# Mutating a nanobody against a YhgA-like transposase

Target, a YhgA-like transposase from Peptostreptococcaceae (possibly one domain of it): MDLTKIENLFNEEINFNELKQNTINYIKNLLENYKDTFLIECIDDLPEDMLFKDLDIEYNRTEIILNKDCKAKPSFRLVFKLINPITEDPLYIYEVEYNNSGEFSDEFLIDYYKSF

Starting nanobody, numbered sequentially along the chain: QVQLVESGGGLVQAGGTLKLSCAASGSTDNIYRMAWYRQAPGKQRELVASINDKGRAFYADSVKGRFTISKDNAENTLYLRMNSLKPEDTAVYYCKANSLINGYNPSYWGQGTQVTVSS

All structures and binding outcomes here come from computed models of the complex, and none is measured.

## Step 1: Tyr32 to Ser, Arg33 to Ile, Ala57 to Lys

Once these mutations are in the binder, predicted affinity falls far below that of the starting design, our initial template. In the template, CDR1 Arg33 lies against target Phe38 and forms a salt bridge with target Glu41, while binder Tyr32 and Ala57 only graze the surface. Isoleucine cannot make that bridge, but the variant has no reliable bound structure, and we cannot divide the blame.

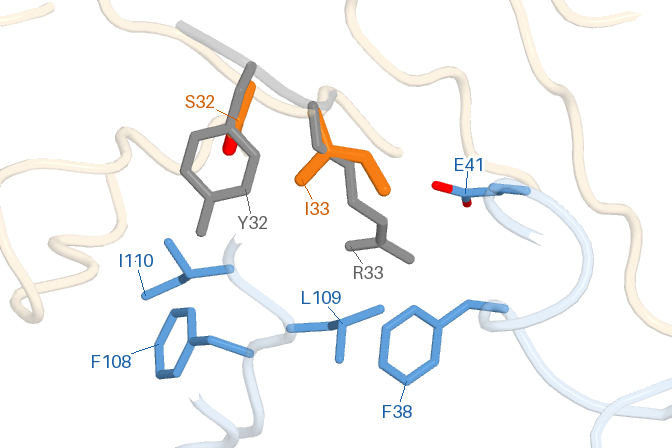
Arg33 to Ile and Tyr32 to Ser, overlaid on the template's pose, with old side chains gray, new ones orange, and target Phe38, Glu41, Phe108, Leu109 and Ile110 blue. Dashes in these pictures mark polar contacts in a single prediction; only those that persist from model to model count as bonds in the text.

## Step 2: Ala57 to Pro, Phe58 to Asp, Leu100 to Asn

This variant is predicted to bind the target far worse, and its position on the target becomes uncertain. In the template, CDR2 Phe58 spreads across target Asp36, Thr37, Phe38, Ile40 and Glu41, and CDR3 Leu100 rests on target Ile110 and Lys114. Replacing the ring with a carboxylate beside acidic residues looks costly, and proline may strain CDR2, though neither effect is isolated.

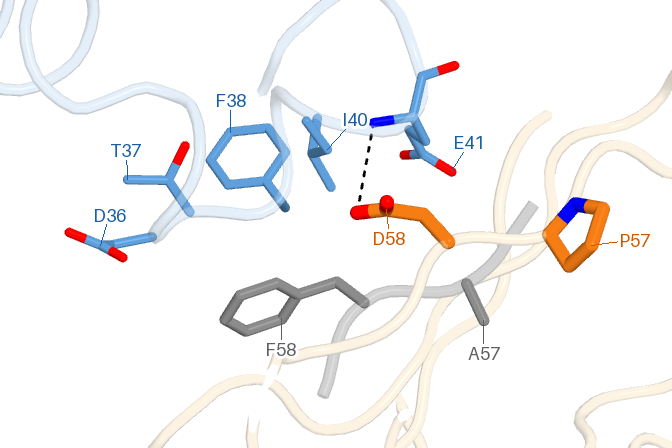
Phe58 to Asp and Ala57 to Pro, with target Asp36, Thr37, Phe38, Ile40 and Glu41.

## Step 3: Tyr32 to Met

As for Tyr32 to Met alone, the modelled binder holds the target much more loosely. The CDR1 tyrosine only brushes target Phe108, Leu109 and Ile110, yet with methionine no convincing complex emerges. Such light contacts do not explain so large a loss.

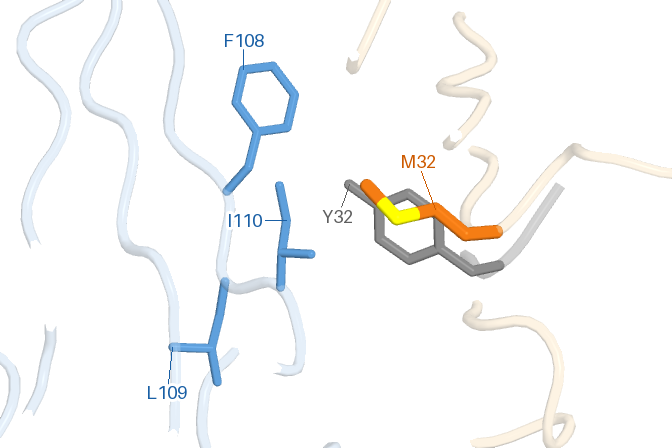
Tyr32 to Met, with target Phe108, Leu109 and Ile110.

## Step 4: Arg33 to Lys

Carrying Arg33 to Lys, the nanobody is expected to be a far weaker binder than the template. It can no longer be placed reliably, even though the positive charge is kept. My inference is that target Phe38 and Glu41 suit arginine's flat guanidinium group, which offers a packing face and a hydrogen-bonding geometry that lysine lacks.

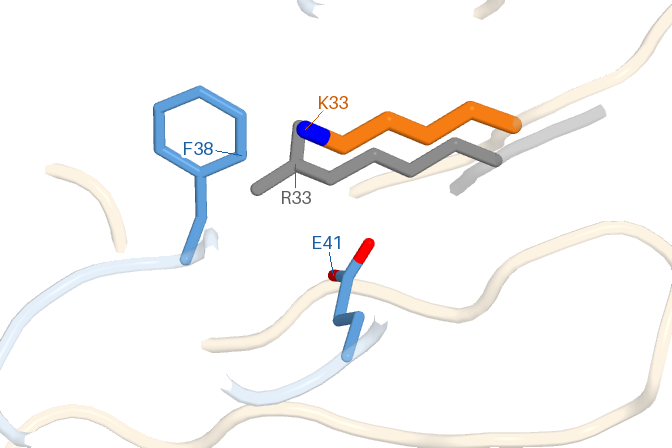
Arg33 to Lys, with target Phe38 and Glu41.

## Step 5: Leu100 to Trp

With the template as the baseline, Leu100 to Trp lowers predicted affinity. The indole keeps leucine's contacts with target Ile110 and Lys114 and reaches Ser115, and binder Tyr32 now settles against the same Ile110 and Lys114. Elsewhere, however, binder Arg56 loses its salt bridge to target Asp44, Phe58 leaves target Asp36, and Asn105 leaves target Ile110. The bulky ring seems to buy local contact by shifting the rest of the interface. The starting design remains the template.

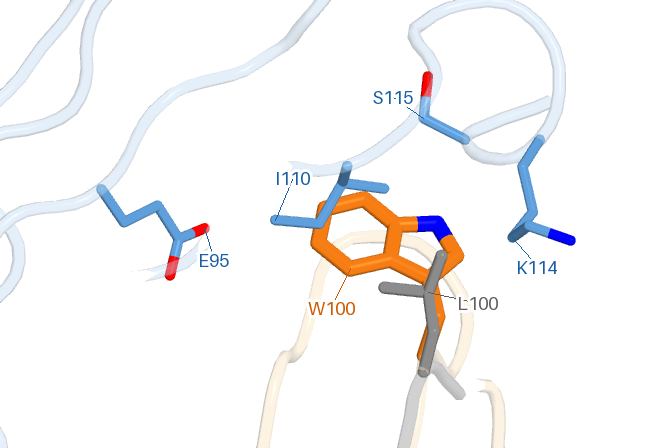
Leu100 to Trp, with target Glu95, Ile110, Lys114 and Ser115.

## Step 6: Tyr104 to Phe, Asn105 to Arg, Pro106 to Asp

Once these CDR3 mutations are in the sequence, computed affinity is higher, and the variant becomes the template. Binder Tyr104 has no persistent partner, whereas phenylalanine lies against target Ile65 and Arg77. Binder Arg105 keeps asparagine's backbone hydrogen bond to target Arg77 and its packing against target Phe108 and Ile110, and turns the hydrogen bond with target Glu95 into a salt bridge. Binder Asp106 pairs with target Lys68, where proline only skims target Arg77.

There are costs: the new arginine sits near the like charge of target Arg61, and binder Asn98 eases off target Phe108. Added packing and charge pairing plausibly outweigh them, but the credit belongs to the mutations as a group.

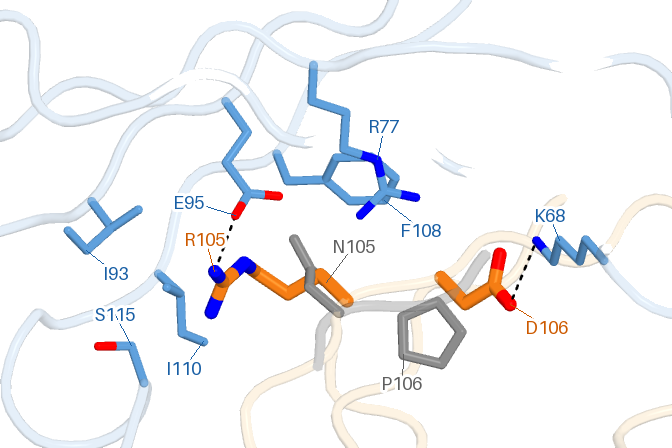
Asn105 to Arg and Pro106 to Asp, with target residues including Lys68, Arg77, Glu95, Phe108 and Ile110.

## Step 7: Ser50 to Asp, Ala57 to Pro, Phe58 to Tyr

This CDR2 variant binds far worse in the prediction, with no trustworthy bound arrangement. The template's Ser50 hydrogen-bonds to target Glu41, so aspartate would put two carboxylates side by side. That repulsion is a reasonable suspect, although the proline or the added hydroxyl on the binder's ring at 58 could also contribute.

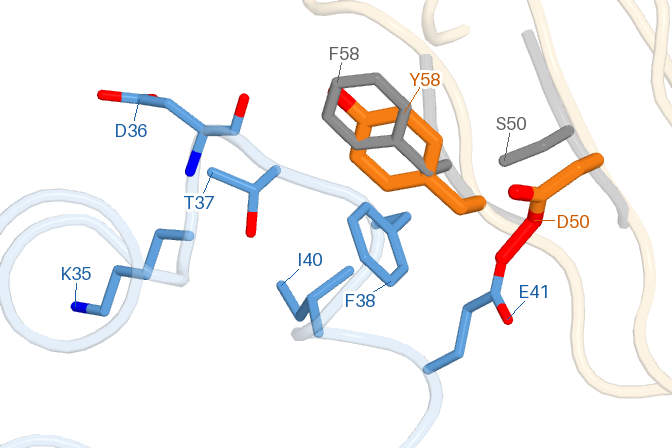
Phe58 to Tyr and Ser50 to Asp, with target residues including Asp36, Phe38, Ile40 and Glu41.

## Step 8: Ser99 to Ala

As for Ser99 to Ala, the binder is predicted to hold the target about as tightly as the template does. Neither side chain makes a lasting target contact from this CDR3 position. Neighbouring Leu100 loses its packing against target Ile110, at little apparent cost. The template keeps serine.

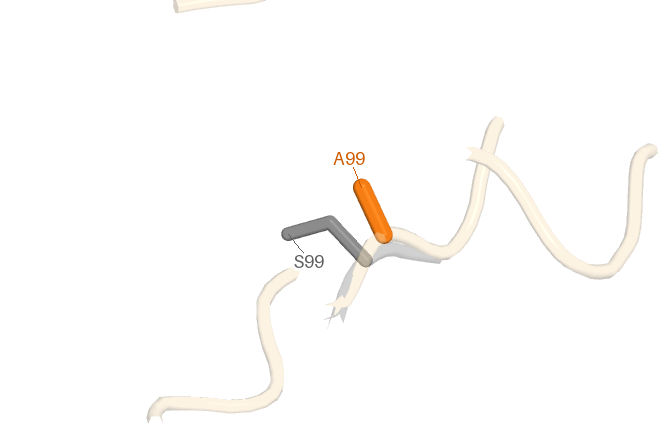
Ser99 to Ala, with no target residue near enough to be drawn.

## Step 9: Phe58 to Leu, Arg105 to Tyr, Asp106 to Tyr

Carrying these mutations, the nanobody is modelled as a much weaker binder, and it finds no well-defined place on the target. The tyrosines remove the charges that pair with target Glu95 and Lys68, while leucine offers less surface to the patch around target Phe38. CDR2 and CDR3 are disturbed together, so either could account for the loss.

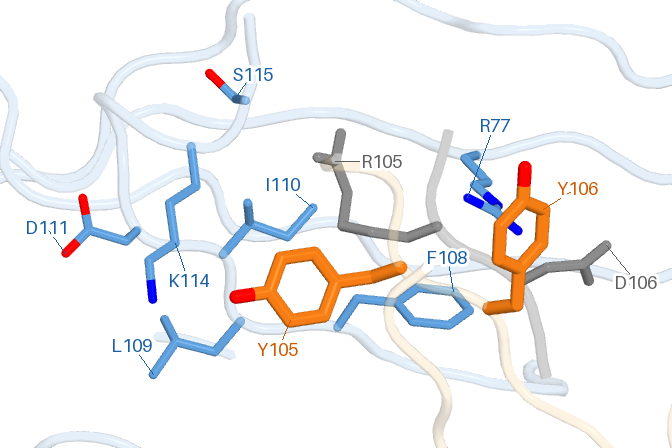
Arg105 to Tyr and Asp106 to Tyr, with target residues including Arg77, Phe108, Ile110 and Lys114.

## Step 10: Asn52 to Tyr, Lys96 to Asp, Leu100 to Trp

Relative to the template, this combination sharply lowers predicted affinity and leaves the complex unresolved. Binder Asn52 in CDR2 normally hydrogen-bonds to the backbone of target Glu41, where tyrosine may be too large. Binder Lys96 in CDR3 forms a salt bridge with the target's Asp106, so reversing its charge should bring repulsion. Tryptophan at 100 is already unfavorable alone in step 5, which leaves every mutation here a suspect.

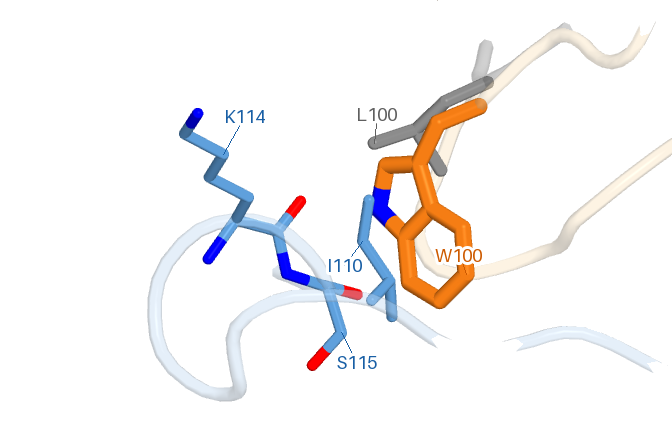
Leu100 to Trp, overlaid on the template's pose, with target Ile110, Lys114 and Ser115.

## Step 11: Ser50 to Lys

Once Ser50 to Lys is in the sequence, expected affinity is far lower. Lysine might seem a natural partner for target Glu41, which accepts the serine's hydrogen bond, but no dependable binding mode appears. Binder Arg33 already pairs with that glutamate, and other binder side chains crowd around it. Probably there is room at position 50 only for something small.

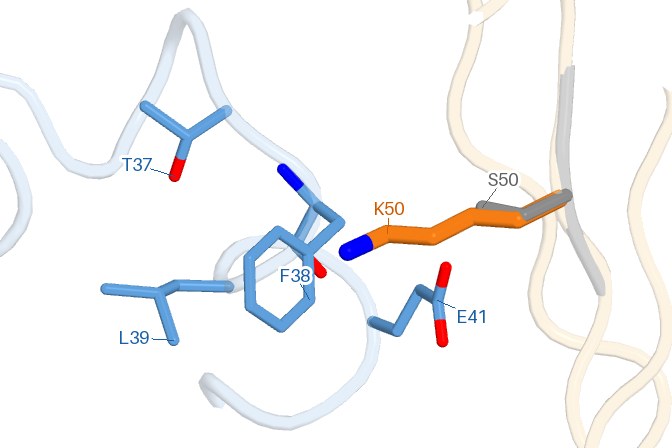
Ser50 to Lys, overlaid on the template's pose, with target Thr37, Phe38, Leu39 and Glu41.

## Step 12: Tyr32 to Phe, Arg105 to Phe, Asp106 to Glu

This variant is computed to bind far worse, and its placement is too uncertain to read contacts from. In the current template, Tyr32 leans on target Ile110, Arg105 pairs with target Glu95, and Asp106 pairs with target Lys68. Losing the arginine is the largest chemical change, but the missing hydroxyl or the longer acid could matter too. Step 4 shows how expensive a conservative mutation can be.

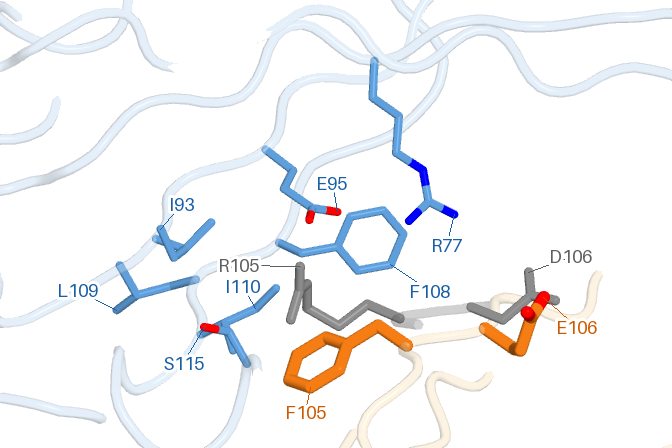
Arg105 to Phe and Asp106 to Glu, with target residues including Arg77, Ile93, Glu95 and Phe108.

## Step 13: Asn52 to Ser, Asn98 to Arg, Arg105 to Phe

For this set, the prediction is much looser binding, without a credible docked structure. Serine may be too short to reach the backbone of target Glu41, and arginine adds bulk and charge where CDR3 Asn98 only just meets target Phe108. Phenylalanine at 105 again gives up the salt bridge to target Glu95, but it again arrives with other mutations, so its own effect is unknown.

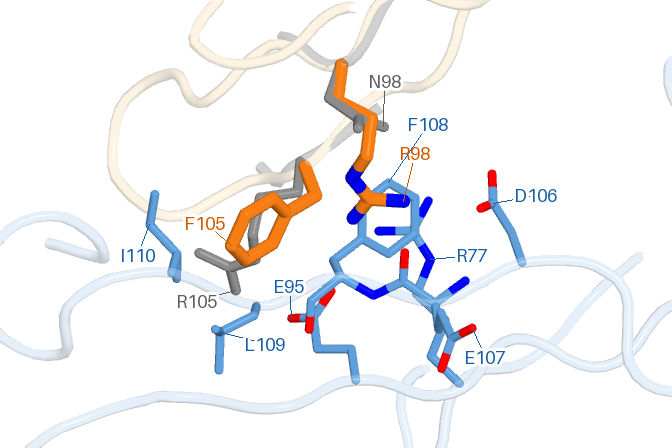
Arg105 to Phe and Asn98 to Arg, overlaid on the template's pose, with target residues including Arg77, Glu95, Asp106 and Phe108.

## Step 14: Tyr32 to Lys, Phe58 to Leu, Arg105 to Gly

With these mutations, the nanobody is predicted to be a far weaker binder, with no settled orientation on the target. It gives up the rings that meet target Ile110 and the Phe38 patch, along with the whole side chain spanning target Glu95, Phe108 and Ile110. Lost packing is a plausible cause, and glycine may also make CDR3 floppier. The step 6 design is still the template.

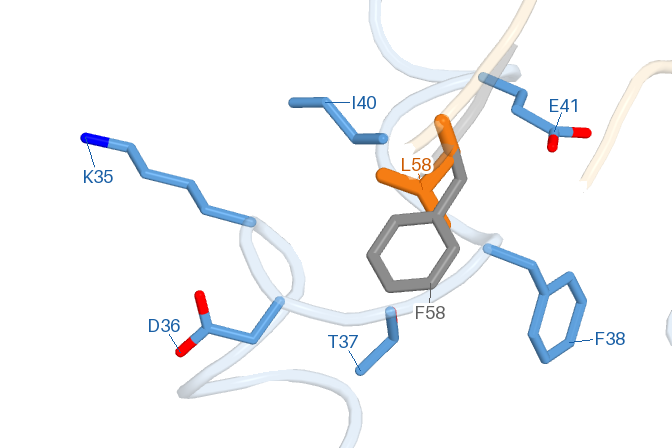
Phe58 to Leu, with target Lys35, Asp36, Thr37, Phe38, Ile40 and Glu41.

## Step 15: Arg105 to Ile

Against the template, Arg105 to Ile raises modelled affinity, and the mutation is carried forward. Isoleucine keeps the backbone hydrogen bond to target Arg77 and fits against target Glu95, Phe108 and Ile110. The salt bridge to Glu95 goes, but so does the like charge near target Arg61.

The effects spread. Binder Asn52 and Asn98 gain packing against target Glu41 and Phe108 respectively, and binder Asp53 pairs with target Lys114. Meanwhile binder Phe104 lets go of target Ile65 and Arg77, and binder Asp106 loses target Lys68. The contacts do not say which exchange tips the balance, but they suggest that position 105 can do without a charge if its packing and backbone bond survive.

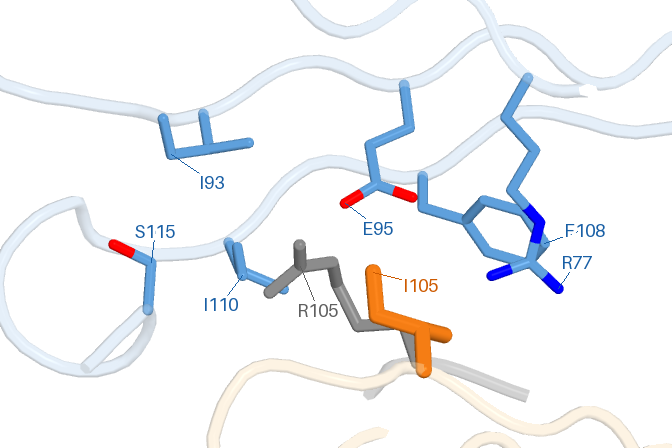
Arg105 to Ile, with target Arg77, Ile93, Glu95, Phe108, Ile110 and Ser115.

## Step 16: Ser99 to Ala, Leu100 to Asn, Ile105 to Arg

Once these mutations are in place, predicted affinity is higher, and the variant becomes the template. Binder Ala99 has no regular partner. Binder Asn100 stays against target Ile110 and trades leucine's packing on target Lys114 for a hydrogen bond to its backbone. The restored Arg105 recovers its salt bridge to target Glu95, still near target Arg61, and now also contacts target Ser115 and hydrogen-bonds to its backbone. Binder Phe104 and Asp106 regain their step 6 partners, while binder Tyr32 and Asn98 lose their packing on target Ile110 and Phe108.

The useful comparison is the step 8 variant, which differs from this one only in having Leu100 and merely matches the step 6 design. That points to Asn100 as the source of the gain in this background, perhaps by helping CDR3 engage the backbone near the target's C terminus.

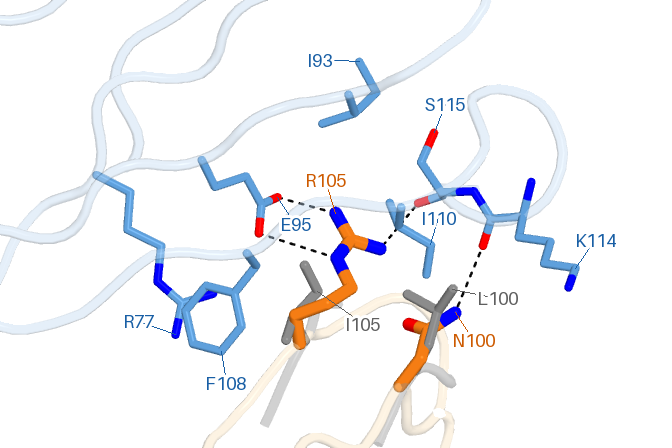
Ile105 to Arg and Leu100 to Asn, with target residues including Glu95, Phe108, Ile110, Lys114 and Ser115.

## The final design

The best design overall is the one from step 16: QVQLVESGGGLVQAGGTLKLSCAASGSTDNIYRMAWYRQAPGKQRELVASINDKGRAFYADSVKGRFTISKDNAENTLYLRMNSLKPEDTAVYYCKANANINGFRDSYWGQGTQVTVSS

It carries Ser99 to Ala, Leu100 to Asn, Tyr104 to Phe, Asn105 to Arg and Pro106 to Asp, all in CDR3. Its interface is confidently modelled, and it is predicted to bind far better than the starting nanobody.

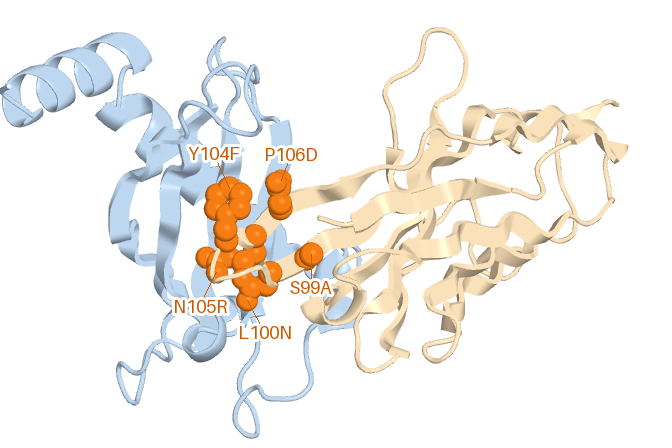
The whole final complex, with the target pale blue, the binder pale orange, and side chains that differ from the start as orange spheres.

## What this target wants from a binder

Around target Phe38 and Glu41, the predictions favor the original CDR1 and CDR2 residues. Single mutations support arginine over lysine at binder position 33 and a small serine over lysine at 50. Binder Asn52 supplies a hydrogen bond, Phe58 a broad aromatic face, and Lys54 a charge for target Asp45, though none is tested alone. Binder Tyr32 is also worth keeping despite its sparse contacts.

Across the target's strands and C terminus, the predictions favor a CDR3 that combines packing with well-placed polar groups. Binder position 105 should cover target Phe108 and Ile110 and keep its backbone bond to target Arg77, as both arginine and isoleucine do. Position 100 does best with a compact hydrogen-bonding asparagine, and 99 accepts serine or alanine. Binder Phe104 covers target Ile65 and Arg77, binder Asp106 pairs with target Lys68, and binder Lys96 and Ser107 engage the target's own Asp106.

The predictions argue against tryptophan at binder position 100, methionine at 32, and lysine at 33 or 50. With less certainty, since the mutations come in groups, they also disfavor acids facing the target's acids from 50, 58 or 96, proline at 57, and aromatic residues or glycine at 105.